# Designing a minibinder against aspartate carbamoyltransferase regulatory chain

The target is the aspartate carbamoyltransferase regulatory chain from the TACK group.

Target sequence: MNEDTMLVQRIANGTVVDHIPAGRALSVLRLLGEPQKRGVRVAIVMNVKSSKMGVKDLVKVEGLEIEEQTAQRLALIAPQATINIIREYEVVQKTKAVPPEVVYALLKCVSSSCITNKEREPLVTTFYRRSHKPLVYSCRYCGRDIDENEISEQLIGVSL

Starting binder sequence: RKRLFFEYRFRSGDSGDDLYIAILKDEEDEEGYQFVIVFWGRSEDSFLFSLQLLAEFLYYLRRVLGRSPEEIAEALRAIAKDHDLEVERIREIR

Co-folded model of the target and the binder:
Amino acid sequence: MNEDTMLVQRIANGTVVDHIPAGRALSVLRLLGEPQKRGVRVAIVMNVKSSKMGVKDLVKVEGLEIEEQTAQRLALIAPQATINIIREYEVVQKTKAVPPEVVYALLKCVSSSCITNKEREPLVTTFYRRSHKPLVYSCRYCGRDIDENEISEQLIGVSL
Amino acid sequence: RKRLFFEYRFRSGDSGDDLYIAILKDEEDEEGYQFVIVFWGRSEDSFLFSLQLLAEFLYYLRRVLGRSPEEIAEALRAIAKDHDLEVERIREIR
């Protein structure tokens, strides 16, 4: 990150999500529960040059440490993002958001004919990762693929 | 080195919501504009929804439409006026 952080102050405590695919910073904020609506100071830096990605986005959230479950969901929206937990101006934990091989209960199959979409069927939805780039999951029960945009729509209500 | 091209602070008087927007130009990249958006708020009203739409709009203007910083600044001022927002101009630099 270039030294333009003079406009975005270092945070004493909280979370920095780095290496967000360009254009996905707002999707990340939605996934985090829109902390700005609760008086949490949030910084978004968009279109940052990155040696790793070419161009990236970055989000800083003051005073909020994201939980492991949220980090797993982040991997579905911003794969390969770097999650930094900050305490006393220091990174105390750095985690890479890796999309899981299997997703249970979180996603719904997009096929209306899938047995998991029958209201009286007590099946836990299960999706297997079929592809890493592009990110694609397949429904265990009917084989229907679900892509990044469909996953985003389910998790935060909008496509990527 | 990056240059500050646009810097405004937008405030909602009653809710205490605050939005800071800066646009930086990367001197080594002809298309290298960064958008810094800092905000916080306690209102779930239309002000925060408008801020979210503004951030999405900035993304589209920069990444999809390739709009100039002047066009973006003009759009931001128009949006502030339409929403009756208090605008504290900090500085604009070319």
């Amino acid at each position: 990150m270039n030294e333009d952080t003079m406009l975005v102050q270092r945070i004493a405590n909280g979370t920095v999500v780095d290496h967000i695919p360009a254009g996905r910073a707002l999707s990340v904020l939605r996934l985090l529960g829109e902390p700005q609506k609760r008086g949490v100071r949030v910084a978004i830096v968009m279109n940052v040059k990155s040696s790793k990605m070419g161009v990236k986005d970055l989000v800083k959230v003051e005073g909020l440490e994201i939980e492991e479950q949220t980090a797993q969901r982040l991997a579905l929206i911003a794969p390969q993002a770097t999650i930094n937990i900050i305490r006393e101006y220091e990174v105390v934990q750095k985690t890479k958001a890796v999309p899981p091989e299997v997703v249970y209960a979180l996603l719904k199959c997009v096929s209306s004919s899938c047995i998991t979409n029958k209201e009286r069927e007590p099946l836990v939805t299960t999706f297997y990762r079929r592809s890493h780039k592009p990110l694609v999951y397949s429904c265990r029960y009917c084989g229907r693929d679900i892509d990044e945009n469909e996953i985003s729509e389910q998790l935060i209500g909008v496509s990527l | 080195r990056k240059r500050l091209f646009f810097e405004y602070r937008f405030r909602s008087g009653d809710s205490g919501d605050d939005l800071y927007i800066a646009i930086l130009k990367d001197e080594e990249d002809e298309e290298g504009y960064q958008f810094v958006i800092v905000f916080w708020g306690r209102s779930e009203d239309s002000f925060l929804f408008s801020l979210q739409l503004l951030a999405e709009f900035l993304y589209y203007l920069r990444r999809v439409l390739g709009r100039s910083p002047e066009e973006i600044a003009e759009a931001l001022r128009a949006i502030a006026k339409d929403h009756d927002l208090e605008v504290e101009r900090i500085r604009e630099i070319r």

The structures and binding effects described here all come from computational prediction, and none is measured.

## 1. Design F39Q

The starting binder is our first reference, the design to beat. What does F39Q, in its third strand, do?

Prediction: The substitution is harmful. Binder F39 rests against target L29, Q36 and I44 and shares a backbone hydrogen bond with V42. With glutamine, no reliable complex emerges. A flexible, polar side chain probably covers this largely hydrophobic patch less well than the ring.

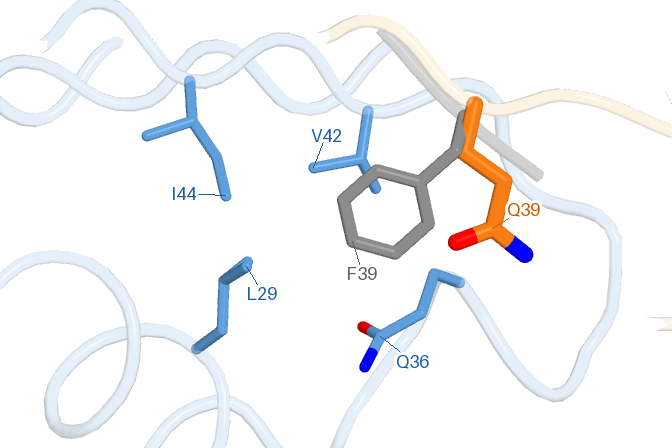
F39Q, with the old side chain in gray, the new one in orange, and target L29, Q36, V42 and I44 in blue. The close-ups each come from a single predicted structure, whose polar contacts are dashed; the text counts only contacts that most of the models share.

## 2. Design L4N/F35W/R42I

What happens with L4N/F35W/R42I, spanning strand 1, strand 3 and a loop?

Prediction: The effect is strongly negative, and the binder cannot be placed with confidence. In the reference, L4 grazes target L7, F35 meets target M46 through packing and a backbone hydrogen bond, and R42 has no lasting partner. Tryptophan may be too bulky, but the three effects cannot be separated.

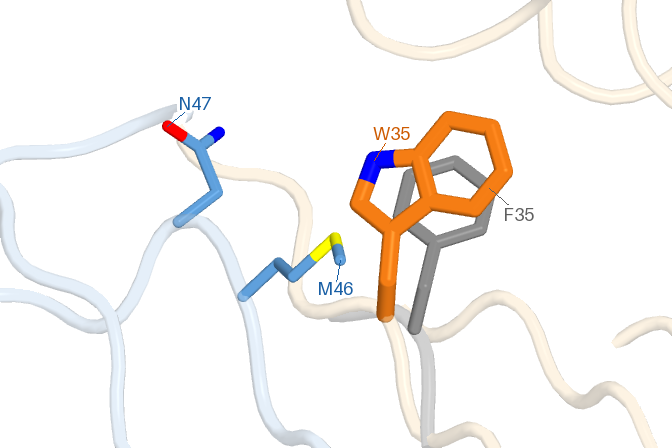
F35W beside target M46 and N47.

## 3. Design D26E

Does D26E, one extra methylene in strand 2, matter?

Prediction: The design comes out behind. Binder D26 only brushes target K49, and glutamate keeps its charge, yet the binding mode becomes uncertain. So faint a contact does not explain the loss.

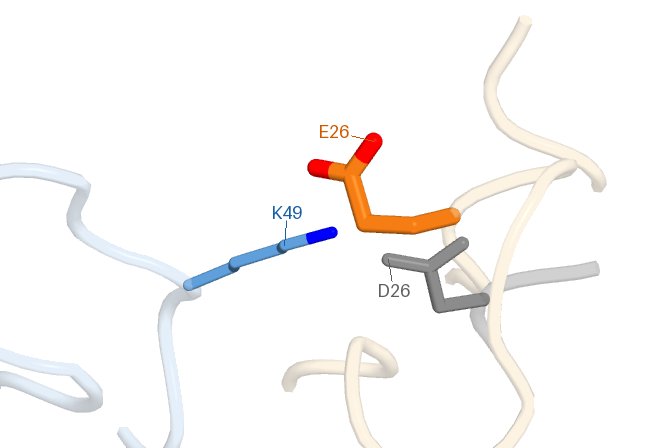
D26E near target K49.

## 4. Design Q34M/I37V

How does strand 3 respond to Q34M/I37V?

Prediction: The pair is harmless but brings no gain, so the reference stays. M34 keeps the packing against target V45 and V48 but lacks glutamine's hydrogen bond to target D4. V37 preserves the backbone bond to target I44. The binder shifts, and its F39 leaves target L29.

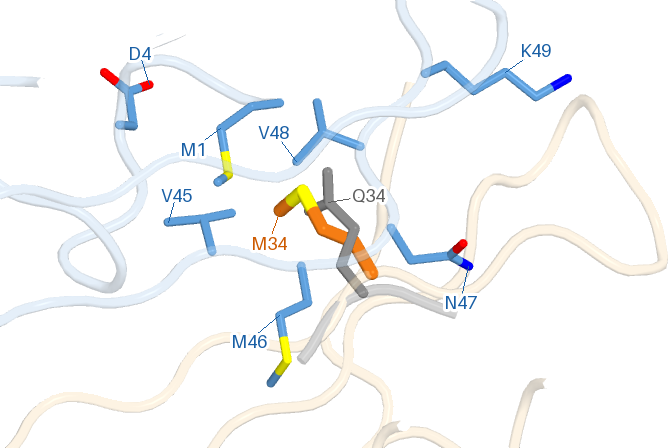
Q34M among target residues including D4, V45 and V48.

## 5. Design Q34D/R42F/R63Q

What about an acid at position 34, as part of Q34D/R42F/R63Q?

Prediction: This combination is harmful, leaving no dependable bound structure. Neither loop residue R42 nor helix residue R63 steadily contacts the target in the reference. That puts suspicion, without proof, on Q34D, which would bring a negative charge near target D4 and the hydrophobic V45 and V48.

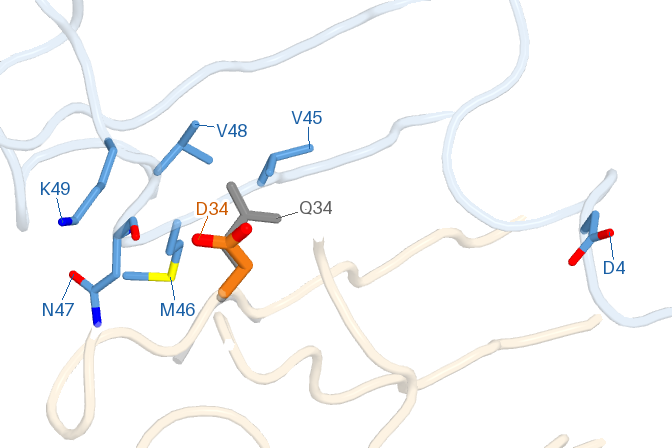
Q34D with nearby target residues, including D4, V45 and V48.

## 6. Design F39W/W40F

Suppose two aromatic neighbors in strand 3 trade places, giving F39W/W40F. What follows?

Prediction: The swap comes out behind, with no well-defined complex. In the reference, F39 covers target L29, Q36 and I44, while W40 lies against target R41. Ring size or shape seems to matter at one or both positions.

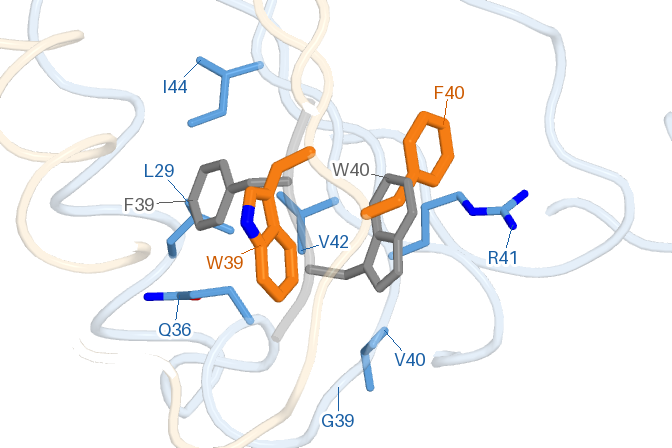
F39W/W40F facing target L29, Q36, G39, V40, R41, V42 and I44.

## 7. Design F35V/V38N/G41A

What does F35V/V38N/G41A do to strand 3 and the following loop?

Prediction: The effect is positive, and this design becomes the reference. V35 retains both the packing and the backbone bond with target M46. Where V38 leaned on target R41 and A43, N38 lies against V8 and Q9 and hydrogen-bonds to the target backbone at L7 and Q9. The backbone bond of binder position 41 moves from target G39 to V40, and binder Q34 loses target V48. Asparagine's amide suits exposed backbone and may contribute, though no substitution is isolated.

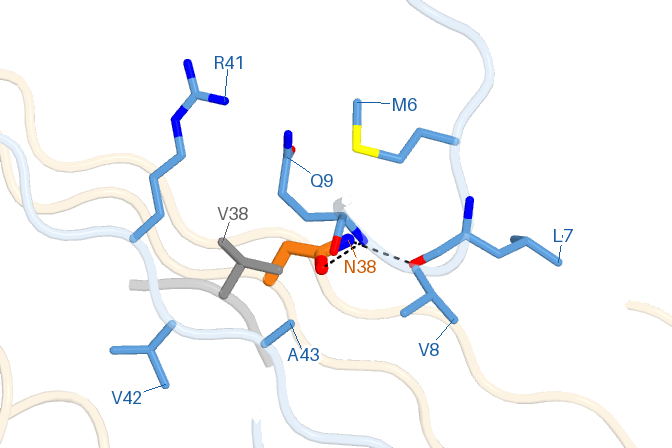
V38N with target residues including L7, V8, Q9, R41 and A43.

## 8. Design R11V/N38L/F47L

From this reference, where does R11V/N38L/F47L lead?

Prediction: It comes out behind. L38 still touches target V8, but its hydrocarbon side chain cannot make asparagine's hydrogen bonds. The binder moves, and its loop position 47 exchanges target E34 and P35 for Q36. Position 11, in strand 1, has no stable contact before or after. Either altered contact could underlie the loss.

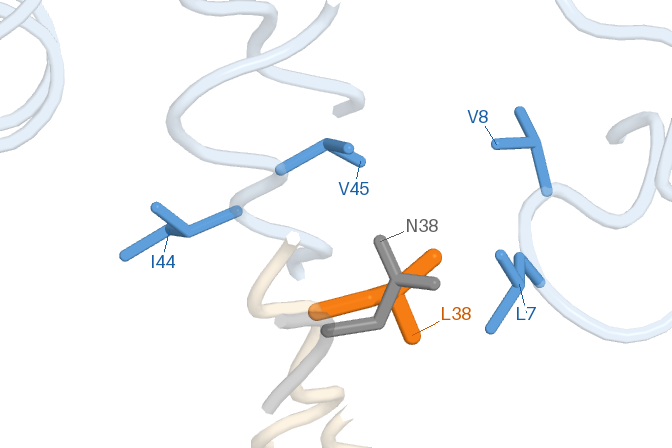
N38L near target L7, V8, I44 and V45, with the old binder overlaid on the new pose.

## 9. Design I37E/N38H/F47G

How does I37E/N38H/F47G fare?

Prediction: It is very harmful, and no trustworthy complex remains. In the reference, I37 pairs with the backbone of target I44, N38 bonds to target L7 and Q9, and F47 rests on target E34 and P35. A charge beside a hydrophobic target residue, altered hydrogen bonding and a floppier loop are all possible causes.

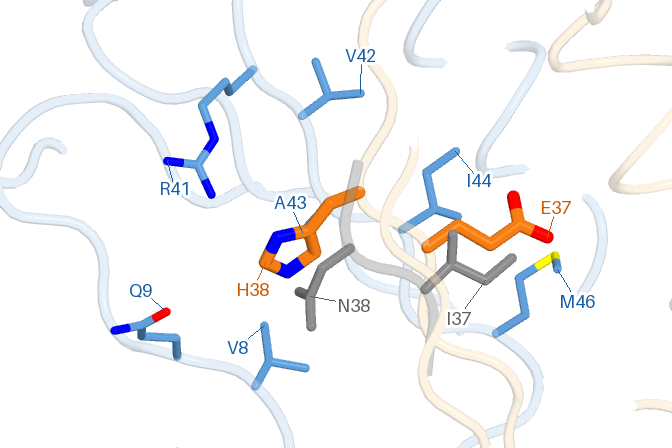
I37E/N38H with target residues including V8, Q9, A43, I44 and M46.

## 10. Design I37V/A55D

What if a smaller strand residue accompanies an acid in the helix, as in I37V/A55D?

Prediction: The pair is helpful, and both substitutions enter the reference. V37 keeps its backbone bond to target I44 and now packs against it too. Position 55 goes from touching target L26 to forming a salt bridge with R30. Elsewhere, binder L24 reaches target D4, and binder E44 meets target E34 despite their like charges. The salt bridge is a plausible source of the gain, but the new packing may share in it.

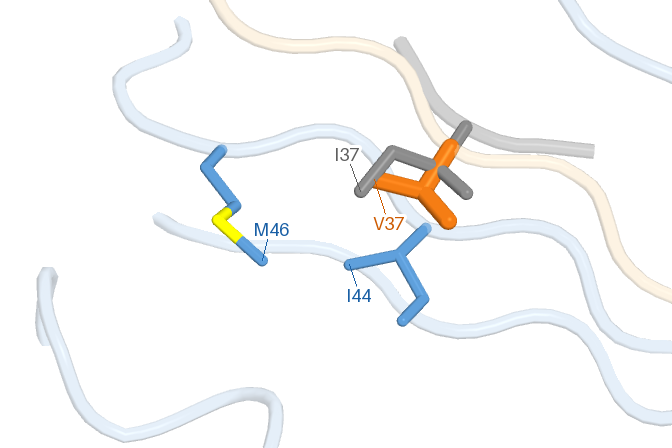
I37V beside target I44 and M46.

## 11. Design Q52D

What does a second acid, Q52D, do one helical turn away?

Prediction: The design comes out ahead and takes over as the reference. Q52 has no regular partner, whereas D52 forms a salt bridge with target R30, suggesting that negative charge suits this face of the helix. The binder also repositions: its D18 pairs with target R41, its F39 meets target Q36, and its W40 hydrogen-bonds to the backbone of target G39. In exchange, binder L24 leaves target D4 and L7, and binder D26 loses a salt bridge to target K49.

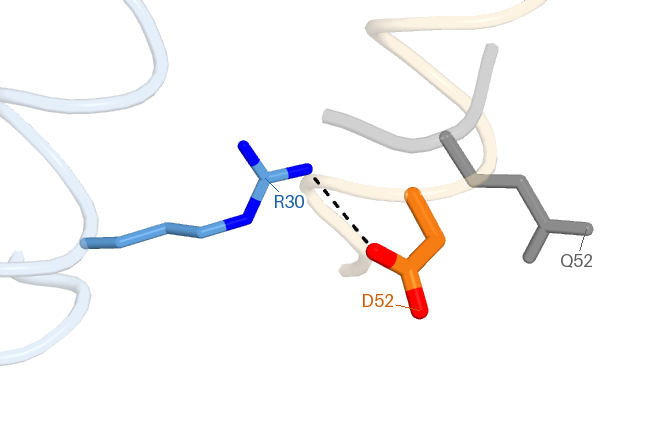
Q52D next to target R30.

## 12. Design F47Y

How much difference does one hydroxyl make in the loop substitution F47Y?

Prediction: The effect is large and negative. In the current reference F47 has no persistent target contact, and Y47 makes none either. Binder D18 loses its salt bridge to target R41, while N38 gains a bond to target L7 and F39 gains packing on target L29. The effect may be indirect, but these contacts do not account for its size.

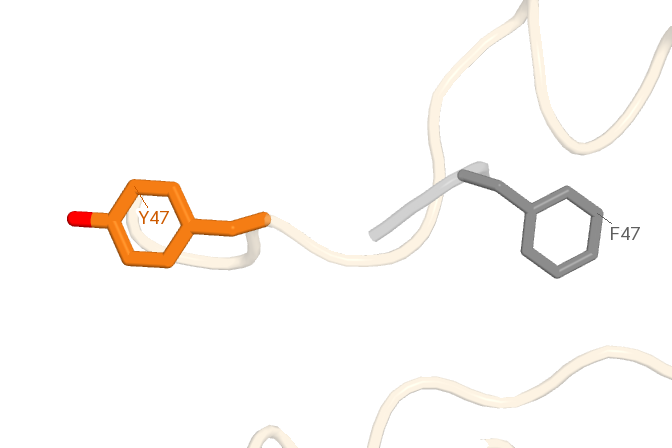
F47Y, with the old binder overlaid on the new pose and no target residue close enough to draw.

## 13. Design L24P/Q34M/F47Y

What happens when two strand substitutions join the tyrosine in L24P/Q34M/F47Y?

Prediction: The design falls far behind, and its placement is unresolved. Of the three original residues, only Q34 consistently touches the target, at V45 and V48. Proline lacks a backbone NH and may disrupt strand 2, although F47Y alone already produces a large loss.

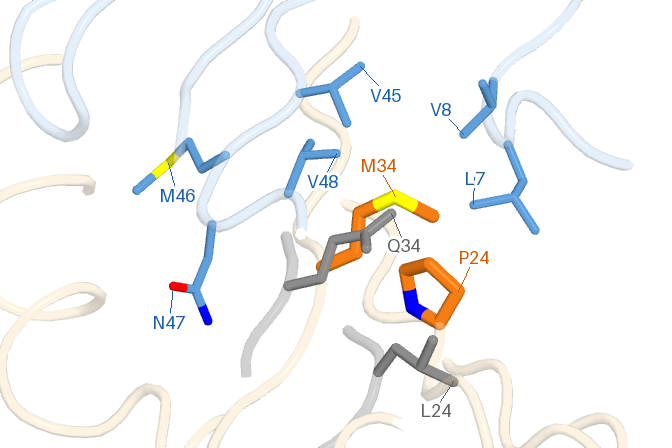
L24P/Q34M with target L7, V8, V45, M46, N47 and V48.

## 14. Design Q34M

And what does Q34M do by itself?

Prediction: It is harmless, finishing about level, and is not kept. Methionine preserves the packing on target V45 and V48 and adds a contact with target D4. A long, uncharged side chain appears sufficient here, with or without a polar tip.

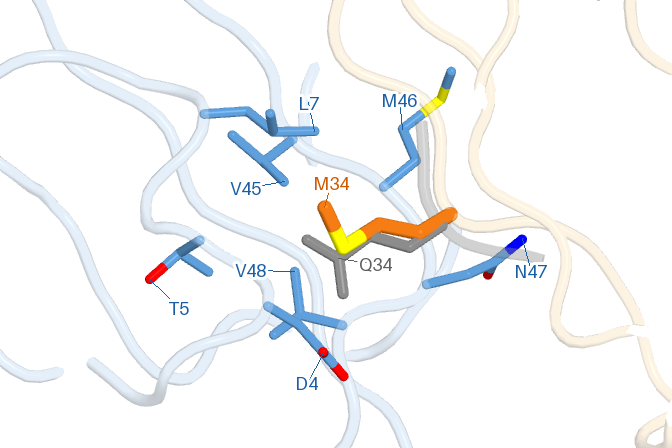
Q34M against target residues including D4, V45 and V48.

## 15. Design E7R/D55R/R89M

How does the binder take the charge changes of E7R/D55R/R89M?

Prediction: Their joint effect is negative. D55, which in this reference rests on target L26, becomes an arginine close to the equally positive target R30. In strand 4, R89M removes a salt bridge to target D4, and in strand 1, E7R gives up marginal contacts with target D4 and T5. The binder shifts, gaining contacts such as a bridge from its R3 to target D4 but losing others, including that from its D18 to target R41. Poorer charge matching is a reasonable inference.

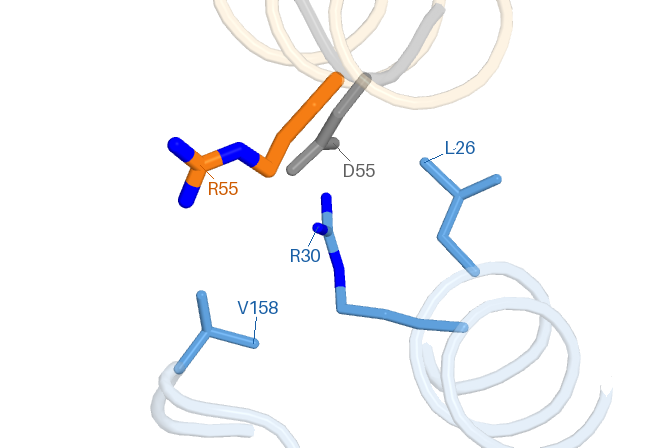
D55R near target L26, R30 and V158.

## 16. Design G32D

What comes of placing an acid in the loop before strand 3, with G32D?

Prediction: The effect is neutral, and the reference keeps glycine. D32 forms a salt bridge with target K49 where G32 has no regular contact. Perhaps the cost of drawing both charges away from water offsets their attraction.

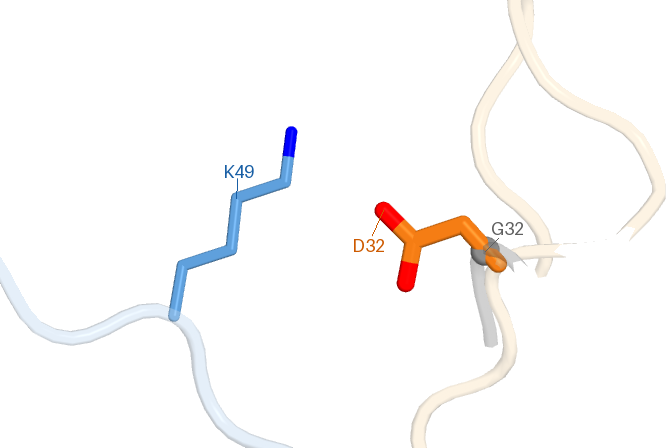
G32D beside target K49.

## 17. Design R42A/F47Y

How do the loop substitutions R42A/F47Y behave together?

Prediction: They are strongly harmful. Neither position holds onto the target before or after, yet binder D18 loses its bridge to target R41 and binder F49 comes away from target K37. The result resembles F47Y alone, so R42A need not be the cause.

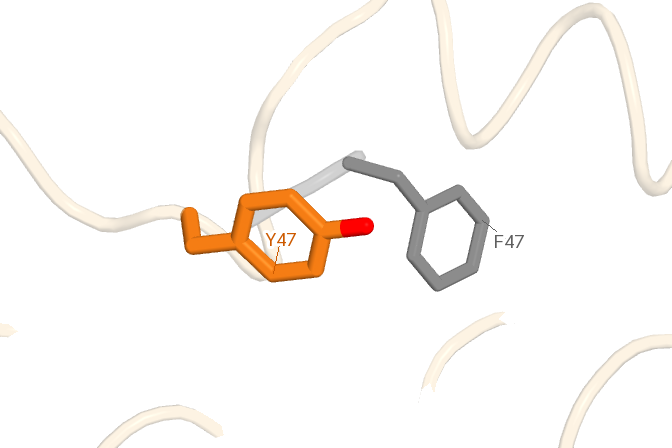
F47Y, with the old binder superimposed on the new pose and no target residue within drawing range.

## 18. Design N38H/W40F/L51K

What does N38H/W40F/L51K do across strand 3 and the helix?

Prediction: The design comes out behind. N38 by now only skims target V42 and A43, while H38 packs against A43 and bonds to the target backbone at L7. F40 still lies along target G39, V40 and R41 but loses tryptophan's hydrogen bond to G39. K51 abandons leucine's contacts with target L29, R30, E34 and Q36. Binder F49 and D52 lose their bonds to target Q36 and R30, respectively, although binder D26 regains target K49. Lysine probably suits a partly hydrophobic site beside an arginine poorly, but it is not tested alone.

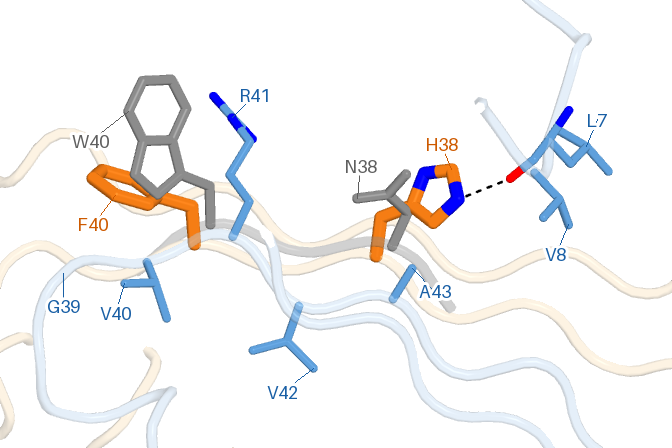
N38H/W40F with target residues including L7, G39, V40, R41 and A43.

## What the target wants from a binder

Design 11 is the best overall and comes out far ahead of the start in the prediction, with a confidently modelled interface. It carries F35V/I37V/V38N/G41A/Q52D/A55D.

Final sequence: RKRLFFEYRFRSGDSGDDLYIAILKDEEDEEGYQVVVNFWARSEDSFLFSLDLLDEFLYYLRRVLGRSPEEIAEALRAIAKDHDLEVERIREIR

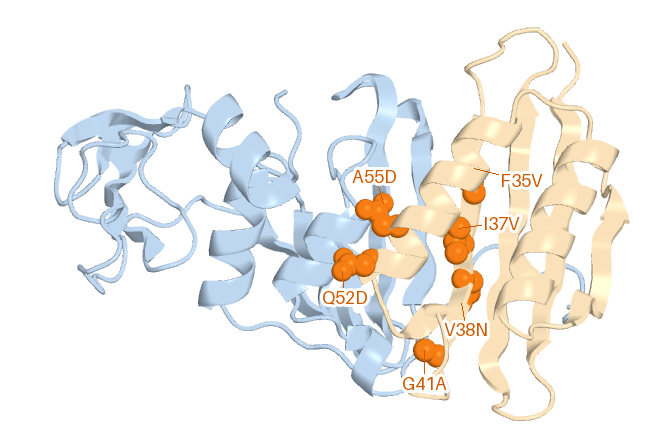
The final complex, with the target in pale blue, the binder in pale orange and side chains that differ from the start as orange spheres.

The predictions favor a binder strand that pairs with the target's strand, with backbone hydrogen bonds from binder positions 35, 37 and 39 to target M46, I44 and V42. Valine serves at 35 and 37, and either glutamine or methionine at 34. The preferred aromatic arrangement is F39 on the hydrophobic patch and W40 along target G39 to R41. N38 belongs to a helpful combination, though its hydrogen bonds do not persist in the final model.

On the helix, the predictions favor leucines alongside acids. Binder L51 sits against target L29 and its neighbors, while L54, D55 and L58 cover target L26. D52, facing target R30, is the only substitution predicted to help on its own. Around this core, binder D18 and R89 pair with target R41 and D4, binder F49 holds target Q36 and K37, and binder F5, Y20 and V36 cover target M6 and L7.

Designs fare worse in the predictions when they replace binder F39, put an acid at 34 or 37, or put a positive charge at 51 or 55, though most of that evidence comes from combined substitutions. The predictions also favor keeping binder D26 and especially F47, where conservative substitutions are costly despite little or no direct contact with the target.